Engineer: The target is a GrlR family regulatory protein from Falsirhodobacter: MIEGLYHAHFSTDKDQGDGVAYLQDGKLHGGDSAMYYRGTYSVDGDRFEADLEVGCHTENTPITSITGAEVARHKISGTVDGEKVVCKAQTDQSPSVELDLVLTPIA

The starting antibody Fv, numbered sequentially along each chain, is: VH: QVQLQESGPGLVAPSQSLSITCTVSGFSLTDNRVNWVRQPPGKGLEWLGMINISGSAHYNSALKSRLSISKDNSKSQVFLKMNSLHTDDTARYYCARMELGYLDYWGQGTTLTVSS VL: DIVLTQSPASLSASVGETVTITCRASGNIEDDLAWYQQKQGKSPQLLVYSASKLADGVPSRFSGSGSGTQYSLKINSLQPEDFGSYYCQHYDDYPVTFGGGTKLEIK

The two are predicted to dock like this:
């Protein structure tokens, strides 16, 4: 898995969004127009795993996070597929929400 | 070889507190959520609550003021505490693993009797 | 909170018959519904998740269907091992709730 800057596309059955993430030395930092992401990741063969804090960086935004919470923990797991990482994420605020996530290197 | 095993006091007096332990094996509490469900004798299933991988919890709305769920990841244990017991709390108590919201593996359950 | 209403509360049937159990939700649960079987003196076991997907090892004579607020479990050609209690459960949001159960007895 190449370290560096990634485009992050995330979607549920009801919503989608795009952000950026920087992955280096087992650390992930990133964000989108409303939310920041920070945490850790690991790669073992083709298996990708991450544990992220996702929170609001802009007060009084009308935009609600996908989980509807101000700060949430996301457990991410997926597979490195060529240069992309194809993942799913789960969160504390919903029993059934599964977030599809695709990380694509920014050249 | 996913397994969940409940252990508890068996018999408790009214107004006391319940503490039940769920010991898990074959999976990690850092990656998996666990739920508590009870079943009074001859009655249906009642969801009590769950604990997330982060350690945060959700509870049955009617019982929330009396319930507390916690865990110890290093010991592979999840704890259910219920205060202010009364005879209606007599039931079999199960722990179960949650996968995307549904409960794919269940323990055998442990019986709690609340009697003076 | 979402209330699940199962019907019938009890049902008698003979081996070889086909039966249908229903679960009505007080609001849209978007196919986030599971069915469990509980045999006398045993723990519940998962049969169906996501309204219609069979759990591993569940015989194909079981099928789940429905959408929105109306869901059903169908058991074709009942076998002796199918008698027991059946519960629906939603997981669209917290709190998670169960239906009241359906006891399936041999006629």
């Amino acid at each position: 898995m190449i370290e560096g800057l990634y485009h992050a596309h995330f979607s549920t059955d009801k919503d989608q969004g795009d952000g950026v993430a920087y992955l280096q030395d087992g650390k992930l930092h990133g964000g989108d127009s409303a939310m920041y992401y920070r945490g850790t990741y690991s790669v073992d063969g083709d298996r990708f795993e991450a544990d992220l804090e996702v929170g609001c960086h802009t007060e009084n935004t009308p935009i609600t996070s996908i989980t509807g919470a101000e700060v949430a923990r996301h457990k991410i797991s997926g597979t490195v597929d060529g240069e992309k990482v194809v993942c799913k994420a789960q969160t504390d605020q919903s029993p059934s929400v599964e977030l599809d996530l695709v990380l694509t290197p920014i050249a | 070889q996913v397994q969940l095993q409940e252990s508890g006091p068996g018999l408790v007096a009214p107004s006391q507190s319940l503490s039940i332990t769920c010991t898990v094996s074959g999976f990690s509490l850092t990656d998996n959520r666990v739920n508590w469900v009870r079943q009074p004798p001859g009655k249906g299933l009642e969801w009590l609550g769950m604990i997330n991988i982060s350690g945060s919890a959700h509870y049955n709305s009617a019982l929330k003021s009396r319930l507390s769920i916690s865990k110890d990841n290093s010991k592979s244990q999840v704890f259910l505490k219920m205060n202010s017991l009364h005879t209606d709390d007599t039931a079999r108590y199960y722990c179960a693993r949650m996968e995307l919201g549904y409960l794919d593996y269940w323990g055998q359950g442990t019986t709690l009797t609340v009697s003076s | 909170d979402i209330v699940l209403t199962q019907s019938p509360a009890s049902l008698s049937a003979s081996v070889g018959e086909t039966v249908t159990i229903t679960c009505r939700a007080s609001g849209n649960i978007e196919d986030d519904l599971a069915w469990y079987q509980q045999k006398q003196g045993k723990s519940p076991q998962l049969l169906v998740y996501s309204a219609s997907k069979l759990a591993d090892g569940v015989p194909s004579r079981f099928s789940g269907s429905g959408s929105g607020t109306q869901y059903s479990l169908k058991i074709n050609s009942l076998q002796p091992e199918d008698f027991g209690s059946y519960y629906c459960q939603h997981y669209d949001d917290y709190p998670v709730t169960f239906g009241g159960g359906t006891k399936l007895e041999i006629k």

Analyst: Every structure and effect on binding here is computed, a prediction model's judgment of the interface rather than a measurement.

Engineer: VL Tyr94 rests against target Gln93, Ser94 and Pro95. Before I order tyrosine 94 to valine, does it hurt binding?

Analyst: Yes, predicted binding suffers, and no reliable pose emerges. Valine is probably too short to cover that loop as the ring does.

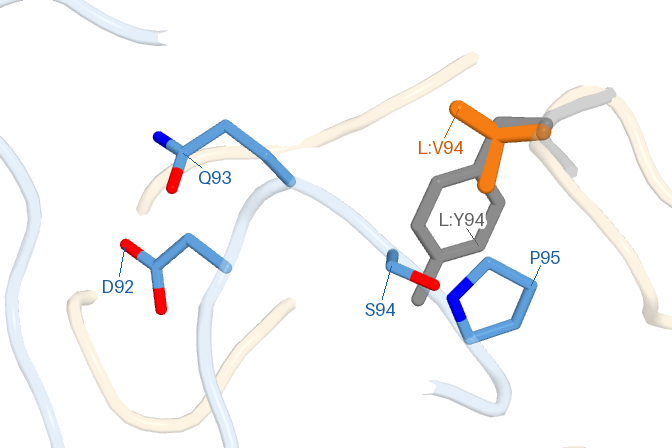
VL tyrosine 94 to valine, overlaid on the earlier pose near target Gln93, Ser94 and Pro95, with the old side chain gray, the new orange and target residues blue. In every panel, a dashed line is a polar contact in that particular model; the discussion ignores those that don't recur across predictions.

Engineer: VH Ser54 hydrogen-bonds to target Asp92. What's your verdict on serine 54 to isoleucine?

Analyst: Very favourable; predicted binding rises sharply, making this the running best. The pose shifts, and Ile54 lies against target Glu49, Asp51 and Lys75, probably using their side-chain carbons as a nonpolar surface. VH Asn52 and Ser56 release target Asp92, while VH Thr30 reaches target Arg47 and Ser77, and VH Arg33 meets target Gln90.

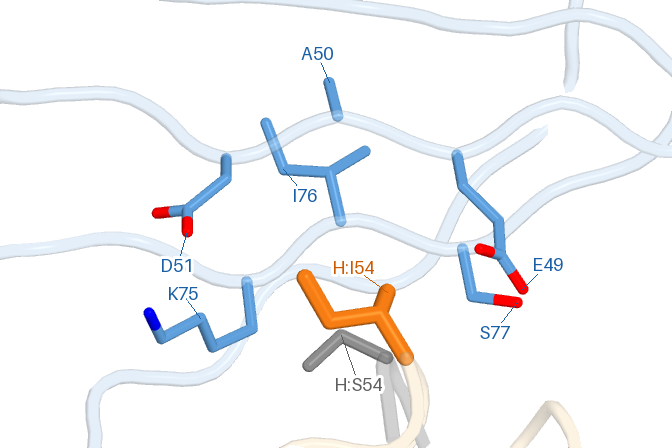
VH serine 54 to isoleucine, with the old binder overlaid, near target Glu49, Asp51 and Lys75.

Engineer: VL Asp93 grazes target Gln93 and Pro95. Is the aspartate 93 to serine variant worse than the running best?

Analyst: No, it's predicted to be better, and we keep it. Serine makes the same faint contacts, so they don't explain the gain. Shedding negative charge may suit this acidic target.

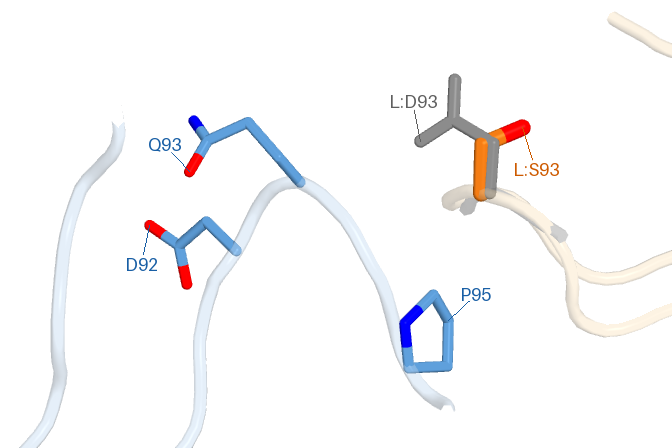
VL aspartate 93 to serine, near target Gln93 and Pro95.

Engineer: VH Asn52 now touches target Lys75, and VH Ile53 touches target Ser77 and Gln90. Should asparagine 52 to glutamate plus isoleucine 53 to tyrosine go into affinity maturation?

Analyst: No; the pair seems to undermine predicted binding badly. The pose is uncertain, and this variant can't separate their effects.

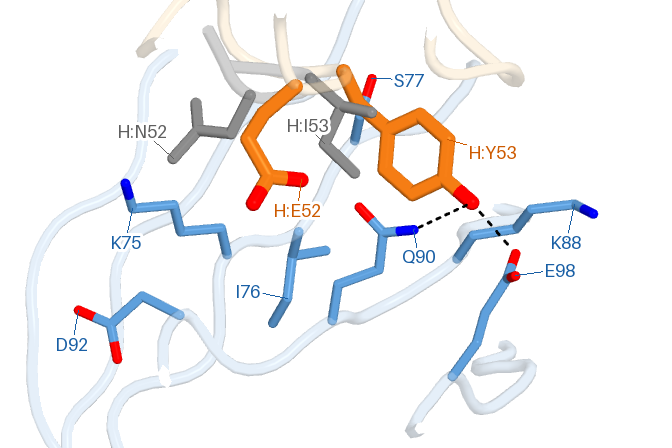
VH asparagine 52 to glutamate and isoleucine 53 to tyrosine, near target Lys75, Ser77 and Gln90.

Engineer: Does VH asparagine 52 to glutamate alone, beside target Lys75, hurt binding?

Analyst: Yes, modelled binding suffers. Glu52 forms a salt bridge with Lys75, and VH Ser56 hydrogen-bonds to that lysine, but VH His58 loses its hydrogen bond to target Asp92. A carboxylate near Asp92 may cost more than the bridge returns.

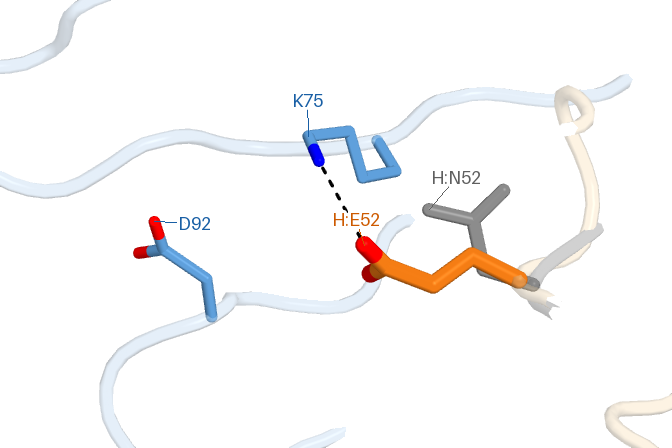
VH asparagine 52 to glutamate, near target Lys75 and Asp92.

Engineer: VL Asp92 skims target Gln93, Ser94 and Pro95. Your verdict on aspartate 92 to glutamate, with VH isoleucine 53 to tyrosine at target Ser77 and Gln90?

Analyst: Very unfavourable; predicted binding drops steeply. VL Glu92 stays peripheral. Tyr53 adds target Lys88, Ala89 and a hydrogen bond to Glu98, and VL Tyr91 and Val96 meet target Pro95. However, VH Asp31, Ile54 and His58 lose links to target Lys88, Asp51 and Asp92 respectively.

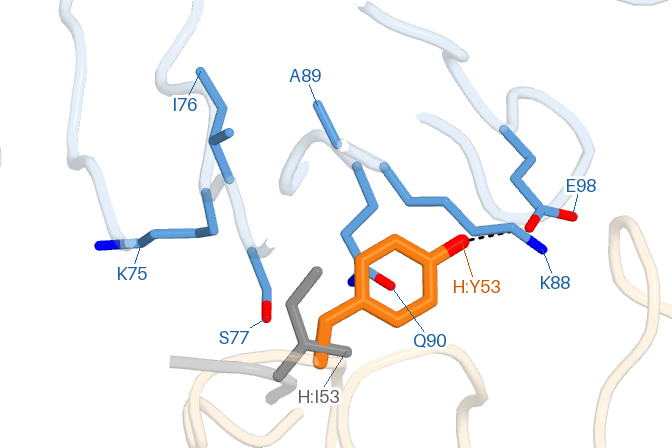
VH isoleucine 53 to tyrosine, near target Ser77, Lys88, Gln90 and Glu98.

Engineer: Is VH isoleucine 53 to tyrosine alone, at that same site, worse than the running best?

Analyst: Yes, far worse in the prediction. Tyr53 spreads across target Ser77, Lys88, Ala89 and Gln90, and its backbone hydrogen-bonds to target Arg47, yet the same neighbouring links disappear. The bulky ring probably pushes its neighbours out of position.

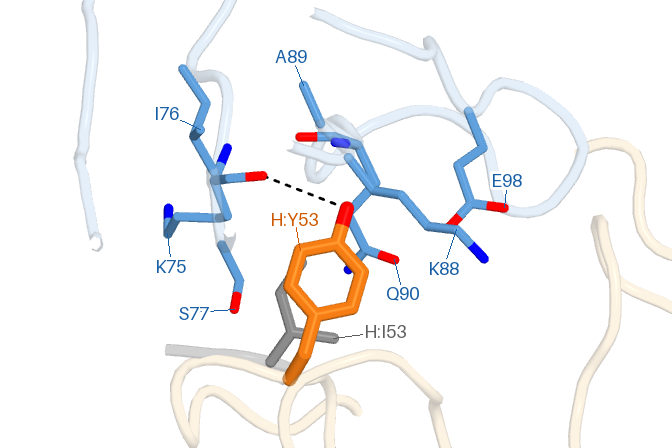
VH isoleucine 53 to tyrosine, near target Ser77, Lys88, Ala89 and Gln90.

Engineer: Should VL aspartate 92 to glutamate alone, at the fringe of the target's Pro95 loop, go into maturation?

Analyst: Optional; predicted binding seems unaffected, so the running best stands. Charge and glancing contacts are unchanged, which points to VH Tyr53 as the pair's problem.

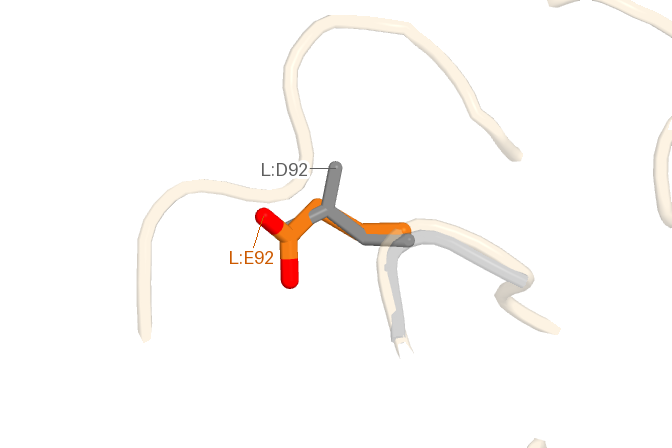
VL aspartate 92 to glutamate, with no target residue close enough to draw.

Engineer: VH Ile54 sits against target Glu49, Asp51 and Lys75. Before I order isoleucine 54 back to serine, does it hurt?

Analyst: Yes, predicted binding suffers greatly. Serine regains its hydrogen bond to target Asp92, but VH Thr30 loses target Arg47 and Ser77, and VH Asp31 loses target Lys88. Isoleucine apparently holds a pose that benefits the neighbouring loop too.

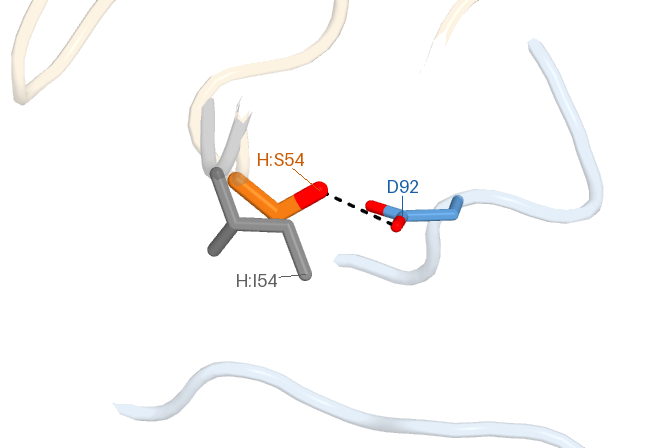
VH isoleucine 54 to serine, with the old binder overlaid, near target Asp92.

Engineer: VH Arg33 lies against target Gln90, hydrogen-bonding to it and to the Pro95 backbone. Your verdict on arginine 33 to leucine?

Analyst: Strongly unfavourable; computed binding goes down. Leucine still touches Gln90, but its side chain can't donate hydrogen bonds, the likely cost. VH Asp31 also loses its bond to target Lys88.

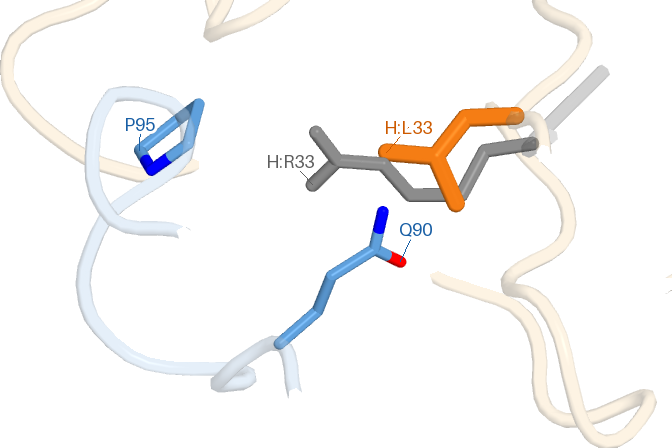
VH arginine 33 to leucine, near target Gln90 and Pro95.

Engineer: VH His58 touches and hydrogen-bonds to target Asp92. Is histidine 58 to tyrosine, with VH isoleucine 53 to tyrosine at target Ser77 and Gln90, worse than the running best?

Analyst: Yes, it's predicted to be far worse, without a dependable pose. Tyr53 is already costly alone, so Tyr58's own effect remains unknown.

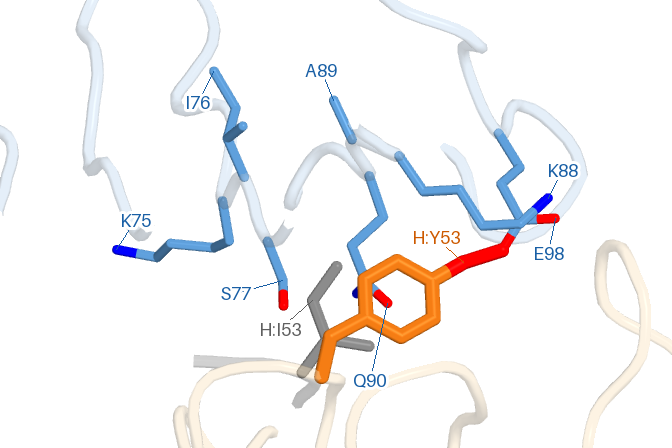
VH isoleucine 53 to tyrosine, near target Ser77, Lys88 and Gln90.

Engineer: Back at VH Arg33, with its bonds to target Gln90 and Pro95, should arginine 33 to tyrosine go into maturation?

Analyst: No; predicted binding falls heavily, and the model can't place the antibody with confidence. A rigid ring with a hydroxyl presumably can't reproduce arginine's reach and hydrogen bonding.

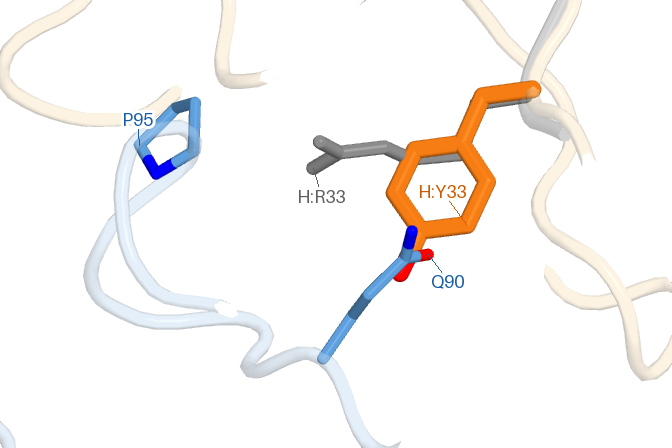
VH arginine 33 to tyrosine, overlaid on the earlier pose near target Gln90 and Pro95.

Engineer: VH Leu100 leans on target Glu98. Before leucine 100 to glycine goes on the order sheet, does it hurt?

Analyst: Yes, predicted binding suffers. The glycine backbone hydrogen-bonds to Glu98, and VH Arg33 gains a salt bridge there but loses its bond to target Gln90. VH Asp31's bond to target Lys88 goes too. Leucine's bulk may keep this region organized.

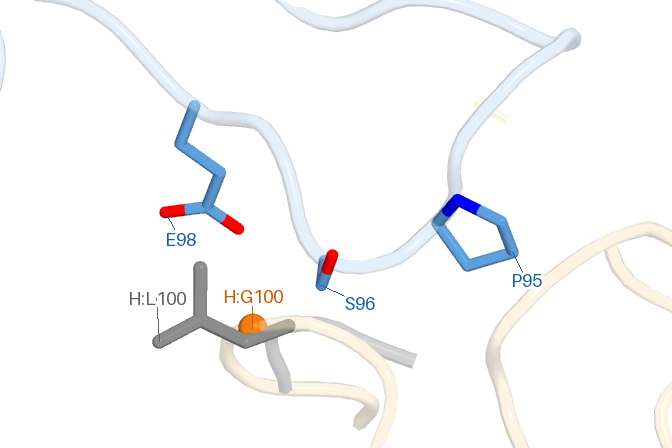
VH leucine 100 to glycine, near target Pro95, Ser96 and Glu98.

Engineer: VH Ile54 contacts target Glu49, Asp51 and Lys75, while VL Ser93 brushes target Gln93 and Pro95. Your verdict on isoleucine 54 to methionine plus serine 93 to alanine?

Analyst: Very unfavourable for predicted binding. Met54 drops Asp51, and Ala93 only brushes Pro95. VH Asn52 gains a hydrogen bond to target Asp92, but VH Asp31 and Arg33 lose theirs to target Lys88 and Gln90. Flexible methionine may fit less snugly, though neither substitution is isolated.

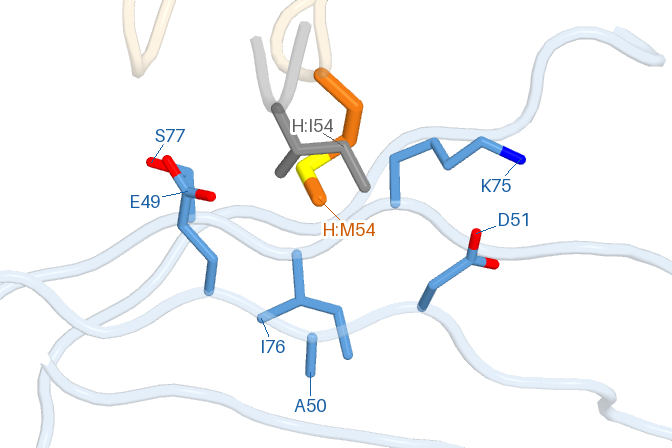
VH isoleucine 54 to methionine, near target Glu49, Asp51 and Lys75.

Engineer: VH Met98 grazes target Pro95, and VH Gly101 hydrogen-bonds to it, backbone to backbone. Is methionine 98 to arginine with glycine 101 to proline worse than the running best?

Analyst: Yes, far worse by prediction, with no trustworthy pose. Proline lacks the amide hydrogen that bond needs, a plausible cause, but the arginine could contribute.

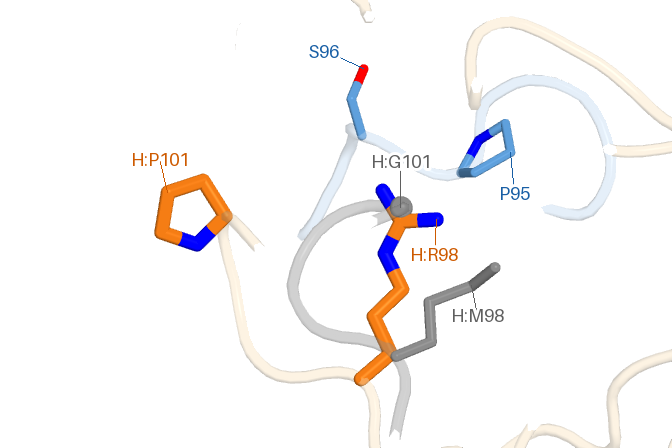
VH methionine 98 to arginine and glycine 101 to proline, overlaid on the earlier pose near target Pro95 and Ser96.

Engineer: VH Asn52 touches target Lys75, and VL Asp92 skims the target's Pro95 loop. Should asparagine 52 to serine plus aspartate 92 to lysine go into maturation?

Analyst: Yes; the pair seems to boost predicted binding and becomes the running best. Ser52 only grazes Lys75, and VL Lys92 stays peripheral, so contacts offer little explanation. Less crowding or more positive charge might help, but neither substitution can take the credit alone.

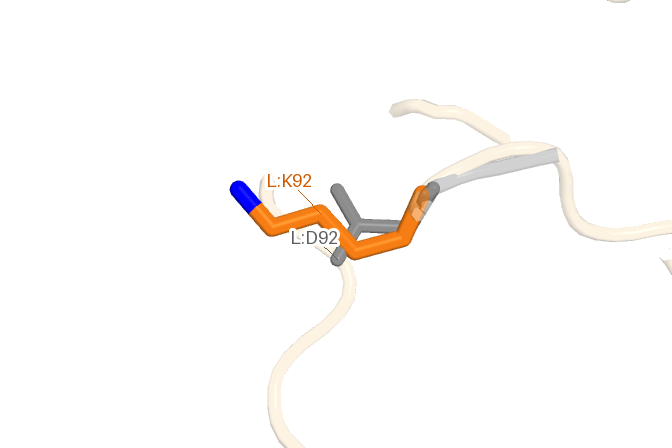
VL aspartate 92 to lysine, with no target residue close enough to draw.

Engineer: With VH Ser52 just reaching target Lys75, does serine 52 to glutamate hurt?

Analyst: Yes, predicted binding suffers severely, and the pose becomes unreliable. Again, a longer, acidic side chain seems ill-suited here despite the nearby lysine.

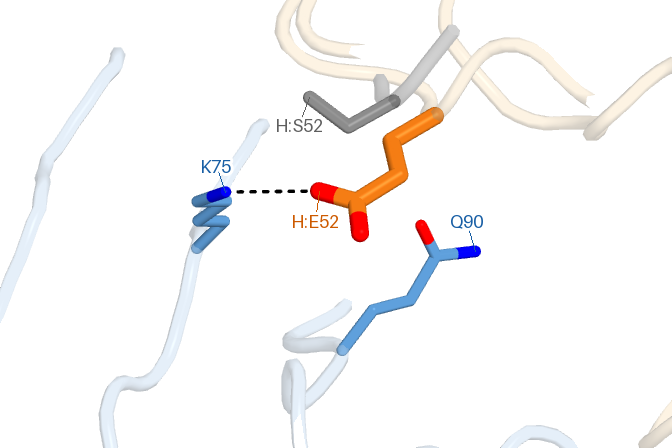
VH serine 52 to glutamate, near target Lys75 and Gln90.

Engineer: Which design comes out best overall?

Analyst: The one with VH Ser52 and Ile54 and VL Lys92 and Ser93. Its modelled interface is confident, and it's predicted to bind far better than the start: VH: QVQLQESGPGLVAPSQSLSITCTVSGFSLTDNRVNWVRQPPGKGLEWLGMISIIGSAHYNSALKSRLSISKDNSKSQVFLKMNSLHTDDTARYYCARMELGYLDYWGQGTTLTVSS VL: DIVLTQSPASLSASVGETVTITCRASGNIEDDLAWYQQKQGKSPQLLVYSASKLADGVPSRFSGSGSGTQYSLKINSLQPEDFGSYYCQHYKSYPVTFGGGTKLEIK

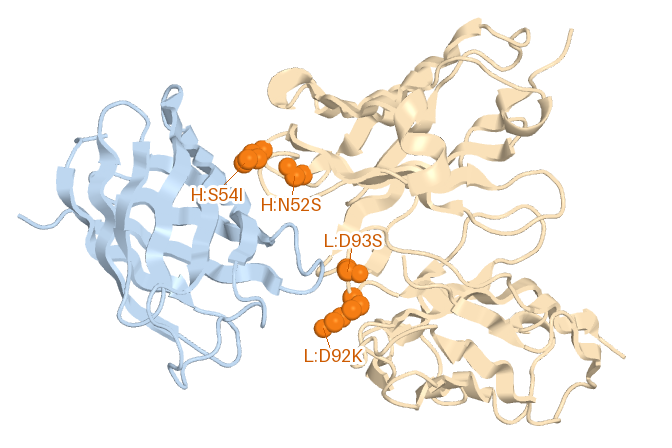
The final complex, target pale blue and binder pale orange, with side chains that differ from the start as orange spheres.

Engineer: What does this target want from a binder?

Analyst: On the target's strands, the predictions favour branched, nonpolar side chains: VH Ile54 against Glu49, Asp51 and Lys75, and VH Ile53 against Lys75, Ser77 and Gln90. VH Thr30 and Asp31 add backbone hydrogen bonds to target Ser77 and Lys88.

Around the target's Pro95 loop, they favour VH Arg33 as a long donor to Gln90 and Pro95, leucine's bulk at VH 100 against Ser96 and Glu98, and a ring at VL 94. The best design also keeps hydrogen bonds from VH His58, VH Gly101 and VL Asp32 to target Asp92, Pro95 and Ser96 respectively. Small, neutral serine suits VH 52, and fewer acids at VL 92 and 93 may help.

The predictions argue against glutamate at VH 52, tyrosine at VH 53, serine at VH 54, and replacing VH Arg33 with leucine or tyrosine. A new salt bridge or hydrogen bond tends not to pay when neighbouring residues lose theirs.